Designing an antibody Fv against PilZ

The target is the bacterial pilus assembly protein PilZ, possibly a single domain of it. Its site spans several strands and adjoining loops, mixing hydrophobic side chains with charged ones.

Target sequence: MAEKRNINRYRKRLQLRFGENGPAHMAFTEDISESGLFIRTSRVYPPNTNLEIELLSIEDDELVNMKGVVMWAKAVPSALLRTAKKSGMGVKITNITSGEECYNKLLD

Starting design: VH: QVQLVQSGAEVKKPGASVKVSCKASGYTKSPYSIHWVRQAPGQGLEWMGWIIFQLGTTNYAQKFQGRVTMTRDTSISTAYMELSRLRSDDTAVYYCARSIIFALSPTNAGFTYWGQGTLVTVSS VL: DIQMTQSPSSLSASVGDRVTITCRASQSIDYELNWYQQKPGKAPKLLIYAAFLLRSGVPSRFSGSGSGTDFTLTISSLQPEDFATYYCQQSYSDPTTFGQGTKVEIK

Co-folded model of the target and the binder:
């Protein structure tokens, strides 16, 4: 899956907010693609959780509002912080409610 | 892309009022806040308050409550800051700065664009 | 209100030096800290937002780190154009607050 070239993934660290009942929690992307985000966070939701996401493009001075669903989640306890492992969630984008053109510019 | 252009320098006497304008140019799709920040000669940055440009709602630093009024005119993309009952220690450069409203918060993002500053001198 | 304390208030350094400026918040602000550079007679410029994200066009010798209460701005190899005053700002809660500034001067 990871080494396959079916979907381009772009390593971009972007500031966002996310949550189940509104984008309350701050986090960052590790990478983005046409269909999904890797959100790096210790605050993970279980798979199949629907999320509201507000992604900040500081360069375009614009927000991208989207809805997604958690496809996988990985929590790394604080005792393992010295490992190369990263806590976070793979989120599939189900809808971009505003800022789609801005999001497409970020896929570079 | 976005530029904030402020009105020119002003010289005022104690007790007077000053109103500084901040005109935005360039297109933006997302809601934003305009912050006013002043800097006395040789001193640091002092936040005065914000206005949510699309809504007109404001929040003022306690120090300026009762003396500052922030307004805007959406038809000309201009924000205003008025400071009344001026004192000599109000002498400063007054900046406007813009922040995108992120997570419904006018303070939650960095100030990406700044005006050039407006020197207000209060002298007797 | 969240108070932001910068250290040092000023420093003298030579071109090529590694410069470190710290900023401490009176309570946790997560990653919601911004760094600005201000040159004499000019408006501040946003360098770093969200503690560690560089704004486009900011040289890679600038870096930010920290979370919670303790934050650091580092210039890995000081250049002549980096002599300026640097401010931190918390954007976690209203009212937003600035540190008192750190003036970086030529030695």
């Amino acid at each position: 899956m990871a080494e396959k070239r079916n979907i381009n993934r772009y390593r971009k660290r972007l500031q966002l907010r996310f949550g189940e009942n509104g984008p309350a929690h701050m986090a960052f992307t590790e990478d983005i693609s046409e269909s999904g985000l890797f959100i790096r966070t210790s605050r993970v939701y279980p798979p199949n959780t629907n999320l509201e996401i507000e992604l900040l493009s500081i360069e375009d001075d614009e927000l991208v509002n989207m809805k997604g669903v958690v496809m996988w989640a990985k929590a790394v306890p604080s005792a393992l912080l010295r490992t190369a492992k990263k806590s976070g969630m793979g989120v599939k984008i189900t809808n971009i409610t505003s800022g789609e053109e801005c999001y497409n510019k970020l896929l570079d | 892309q976005v530029q904030l252009v402020q009105s020119g320098a002003e010289v005022k006497k104690p007790g007077a009022s000053v109103k500084v304008s901040c005109k935005a140019s360039g297109y933006t799709k997302s809601p934003y806040s305009i912050h006013w920040v002043r800097q006395a000669p040789g001193q640091g940055l002092e936040w005065m308050g914000w206005i949510i440009f699309q809504l007109g709602t404001t929040n003022y630093a306690q120090k300026f409550q009762g003396r500052v009024t922030m307004t805007r005119d959406t038809s000309i993309s201009t924000a205003y800051m008025e400071l009344s009952r001026l004192r000599s220690d109000d002498t400063a450069v007054y900046y406007c700065a813009r922040s995108i409203i992120f997570a419904l918060s006018p303070t939650n993002a960095g100030f990406t664009y700044w005006g050039q500053g407006t020197l207000v001198t209060v002298s007797s | 209100d969240i108070q932001m304390t910068q250290s040092p208030s000023s420093l003298s350094a030579s071109v090529g030096d590694r410069v470190t400026i710290t900023c401490r918040a009176s309570q946790s602000i997560d990653y919601e800290l911004n760094w600005y550079q201000q040159k004499p007679g000019k408006a501040p410029k946003l360098l770093i937002y969200a503690a560690f994200l560089l704004r486009s066009g900011v040289p890679s010798r600038f870096s930010g780190s920290g979370s919670g209460t303790d934050f650091t701005l580092t210039i890995s190899s000081l250049q002549p154009e980096d002599f300026a005053t640097y401010y931190c700002q918390q954007s976690y809660s209203d009212p937003t607050t600035f540190g008192q500034g750190t003036k970086v001067e030529i030695k």

Numbering is sequential along each chain. Binder residues are marked heavy or light, and unmarked residues belong to the target. All structures and binding changes here are computed predictions, not measurements.

At the start, heavy CDR-H3 lies across the strands carrying R17, L56 and L63, and CDR-H1 sits beside E62. The light chain covers M26, F28, I58 and E59. Each step is made on the best design so far and compared with it.

1. Heavy K29Y with light F52I is predicted to boost binding. In CDR-H1, the lysine's salt bridge to E101 gives way to a tyrosine that packs against E62 and G99 and makes a backbone hydrogen bond to E62. Heavy T28 and heavy S30 also gain hydrogen bonds to E62, while light I52 in CDR-L2 still rests on F28. Tighter engagement of E62 may explain the gain, though neither substitution is tested alone. Both carry forward.

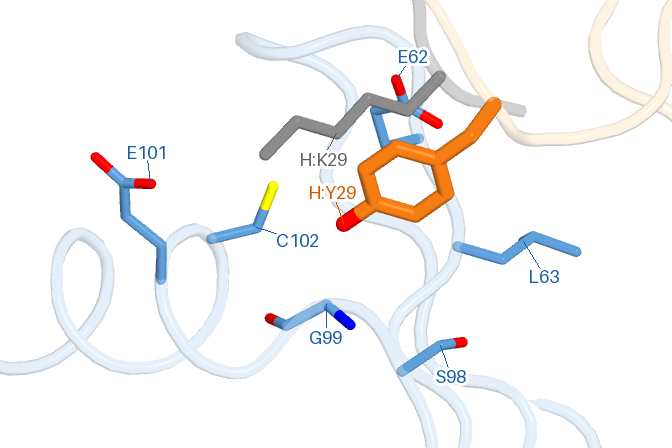
Heavy K29Y near E62, G99 and E101, with the old side chain gray, the new one orange and target residues blue. Each close-up shows one of several predicted models, with close polar atoms joined by dashes; some don't hold up in repeat predictions, and the text doesn't count them.

2. Heavy Y29R with light A50G gives a poorer predicted binder. The arginine forms a salt bridge with E62 but loses the packing on G99, and heavy T28 loses its hydrogen bond to E62. In CDR-L2, glycine lacks the methyl group that sat against Q15 and F28. Either substitution could be responsible, and neither is kept.

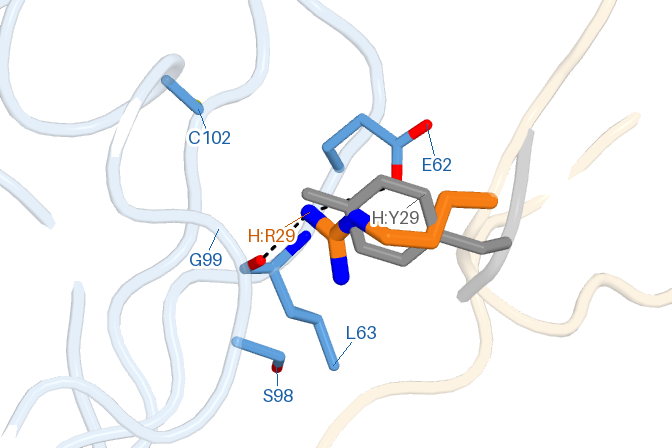
Heavy Y29R beside E62, L63, S98 and G99.

3. Heavy A103I is expected to hurt binding, and is dropped. This CDR-H3 residue keeps its backbone hydrogen bond to E54 and adds packing on P23 and E54. The contacts do not explain the loss, though a bulky, branched side chain may suit the loop poorly.

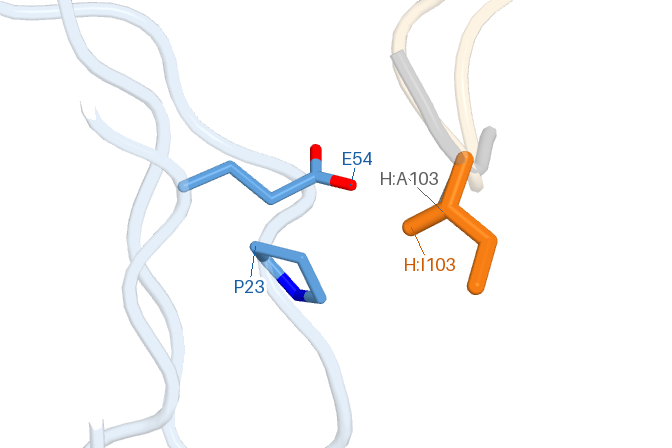
Heavy A103I with P23 and E54.

4. Heavy L104G leaves predicted binding about the same. Removing this CDR-H3 side chain gives up its contact with A24, which appears to matter little. Leucine stays.

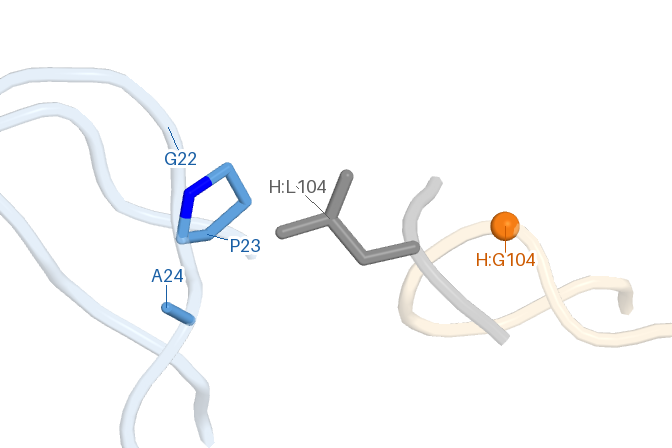
Heavy L104G near G22, P23 and A24.

5. Heavy G110P is predicted to strengthen binding. The CDR-H3 glycine had no consistent contact, whereas the proline ring packs against I58, and light S56 gains a hydrogen bond to E59. Proline probably gives I58 a compact nonpolar partner and may also stiffen the loop. It joins the best design so far.

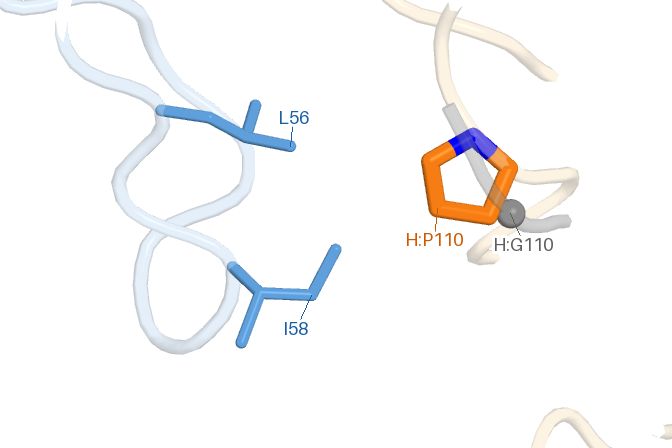
Heavy G110P beside L56 and I58.

6. Light Y31D is predicted to diminish binding. Both side chains touch M26 and F28 from CDR-L1, so the likely cause is chemical: a small, charged carboxylate is a poor substitute for an aromatic ring on this hydrophobic patch. Tyrosine remains.

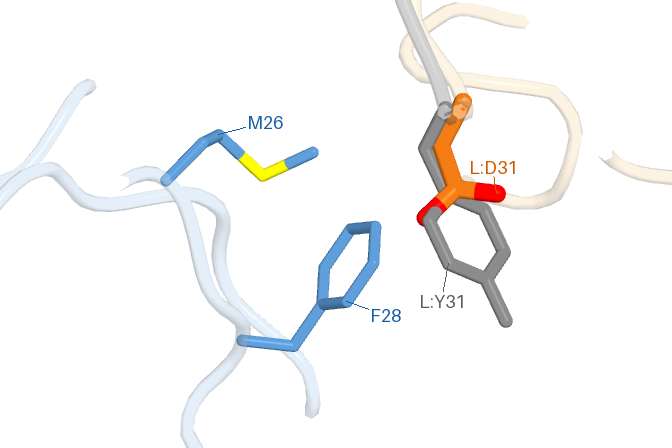
Light Y31D against M26 and F28.

7. With heavy A103P, the design is predicted to bind more weakly. Alanine packed on R17 and made a backbone hydrogen bond to E54, and both contacts disappear; proline has no amide hydrogen to donate. Neighboring heavy F102 also comes away from Q15, L16 and E54. Together with step 3, this suggests that the position needs a small residue with an ordinary backbone, and alanine stays.

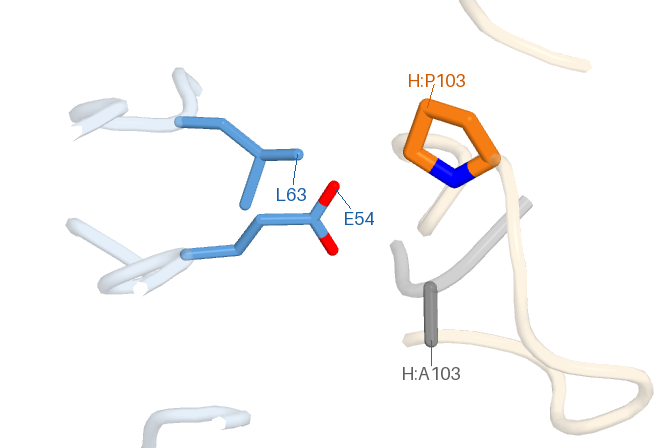
Heavy A103P near E54 and L63, with the old binder laid onto the new pose.

8. Heavy L104G, now in the design containing heavy P110, is again predicted to make little difference. Here neither leucine nor glycine holds a contact with the target, so there is little to lose. The substitution is not adopted.

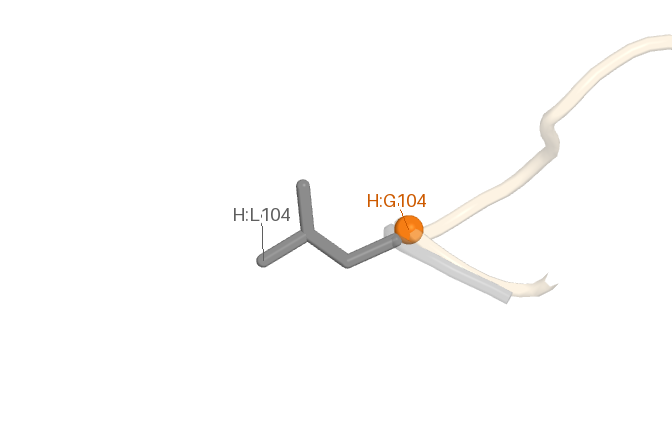
Heavy L104G, with no target residue close enough to draw.

9. Heavy L104G with light D94S has no clear effect on predicted binding. Neither position, the latter in CDR-L3, touches the target consistently before or after. Elsewhere, light R55 gains packing on I58 and light S56 loses its hydrogen bond to E59. The pair is set aside.

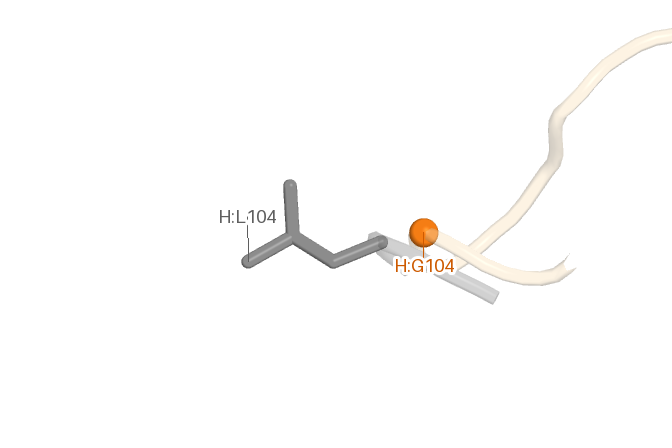
Heavy L104G, with no target residue in drawing range.

10. Light E32D is expected neither to help nor to hurt. The CDR-L1 glutamate formed a salt bridge with R17, while the shorter aspartate only grazes Q15 and R17. That bridge seems dispensable, at least while the negative charge remains nearby. Glutamate is retained.

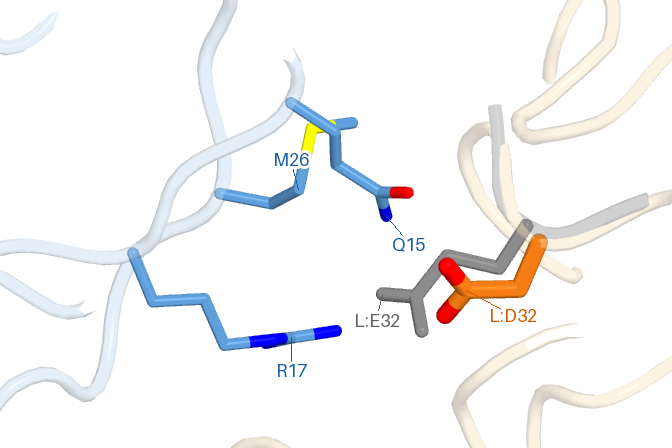
Light E32D near Q15, R17 and M26.

11. Light Y31F gives about as good a predicted binder. Phenylalanine covers M26 and F28 as tyrosine did. Read alongside step 6, this suggests that the ring matters and the hydroxyl adds little. The design keeps tyrosine.

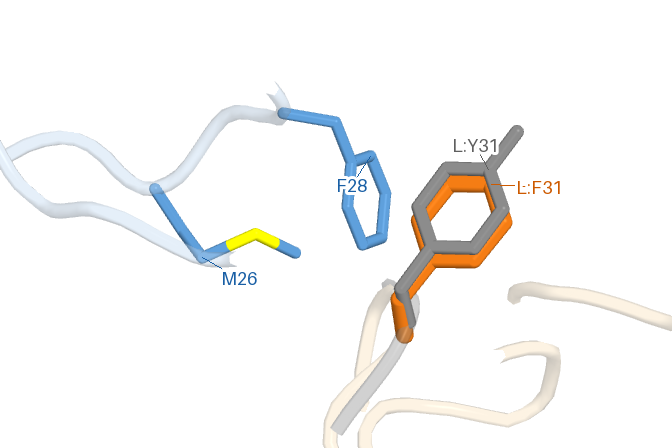
Light Y31F against M26 and F28.

12. Heavy F102N is predicted to weaken binding. The CDR-H3 phenylalanine nestled among Q15, L16, R17, E54, L56 and L63, whereas asparagine only brushes R17, E54 and L63. A small polar side chain probably leaves this partly hydrophobic surface uncovered. Phenylalanine stays.

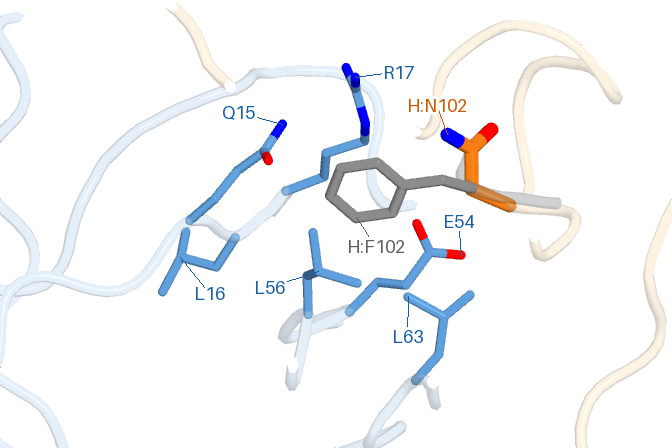
Heavy F102N among Q15, L16, R17, E54, L56 and L63.

13. Heavy I100S with light L53W is predicted to diminish binding sharply, and is discarded. In CDR-H3, serine trades the isoleucine's packing on D61 for hydrogen bonds and still touches L63. In CDR-L2, tryptophan keeps the leucine's contacts with R13 and F28 but loses Q15. Light Y31 also leaves F28, and light A50 leaves Q15. Lost hydrophobic bulk on one side and crowding on the other are both plausible, but cannot be separated.

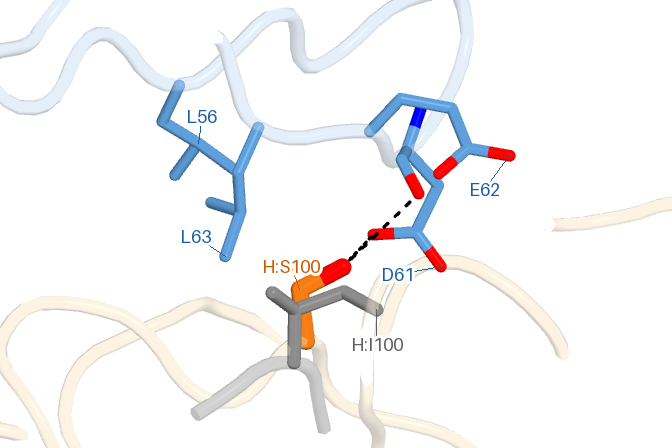
Heavy I100S near L56, D61, E62 and L63.

14. Heavy F102T with light Y31V is expected to hurt binding. Threonine retains only glancing contact with R17, E54 and L63, and heavy N108 loses its hydrogen bond to R17. Valine still reaches M26 and F28. The vacated phenylalanine site echoes step 12, although the valine may share the blame. Both aromatic residues remain.

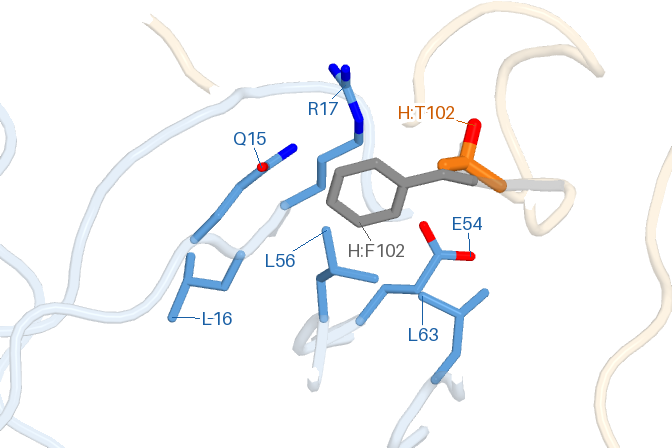
Heavy F102T among Q15, L16, R17, E54, L56 and L63.

15. Heavy Y29K/P110G, which restores the starting heavy chain, makes a poorer predicted binder. Lysine regains the salt bridge to E101 but gives up packing on G99 and C102 and hydrogen bonds to E62 and L63. Heavy S30 loses its hold on E62, and glycine loses the contact with I58. The result agrees with steps 1 and 5 without isolating either position, and the reversal is not kept.

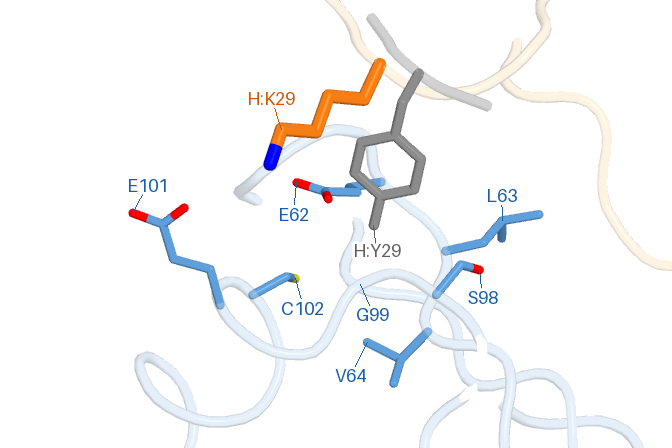
Heavy Y29K near E62, L63, G99, E101 and C102.

16. Light S56V leaves predicted binding essentially unchanged. Valine in CDR-L2 still packs against E59 but cannot make the serine's side-chain hydrogen bond, which therefore seems to contribute little. Serine stays.

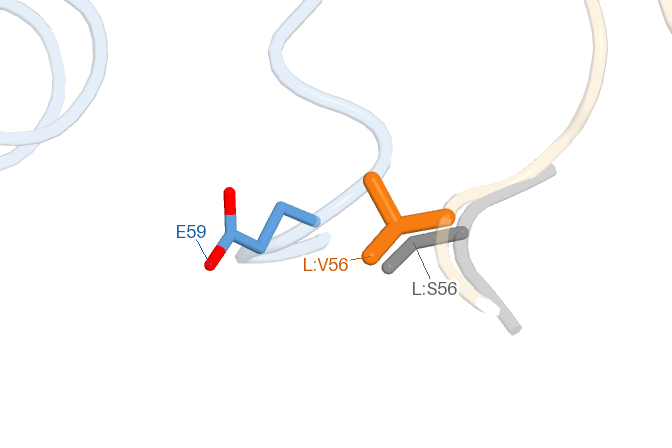
Light S56V beside E59.

The best design overall is the one from step 5, carrying heavy K29Y/G110P and light F52I. It is predicted to bind far more tightly than the start, with a confidently modelled interface.

Final design: VH: QVQLVQSGAEVKKPGASVKVSCKASGYTYSPYSIHWVRQAPGQGLEWMGWIIFQLGTTNYAQKFQGRVTMTRDTSISTAYMELSRLRSDDTAVYYCARSIIFALSPTNAPFTYWGQGTLVTVSS VL: DIQMTQSPSSLSASVGDRVTITCRASQSIDYELNWYQQKPGKAPKLLIYAAILLRSGVPSRFSGSGSGTDFTLTISSLQPEDFATYYCQQSYSDPTTFGQGTKVEIK

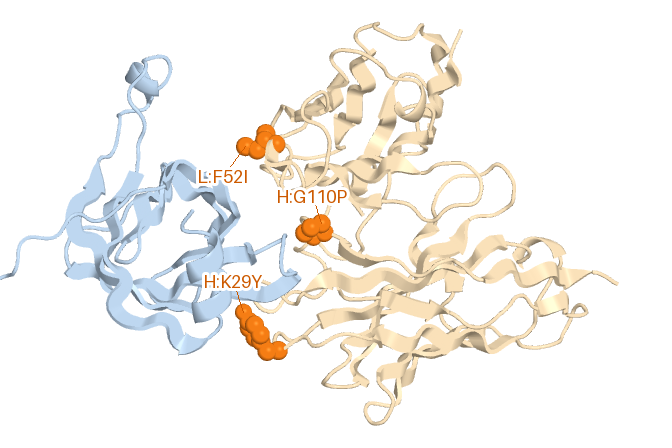
The final complex, with the target pale blue, the binder pale orange and side chains that differ from the start as orange spheres.

For this target, the predictions favor hydrophobic packing framed by hydrogen bonds. Heavy 102 suits an aromatic ring over L16, L56 and L63, next to a small heavy 103 whose backbone bonds to E54. Proline at heavy 110 covers I58, and light 31 suits tyrosine or phenylalanine over M26 and F28.

Less certainly, since they were only changed in combination, the predictions favor tyrosine at heavy 29 beside E62, isoleucine at heavy 100 against L63, and modest aliphatic side chains at light 50, 52 and 53 around F28. Heavy 104 and light 32, 56 and 94 tolerate the substitutions tried. The models argue against small polar residues at heavy 102, isoleucine or proline at heavy 103, and a carboxylate at light 31.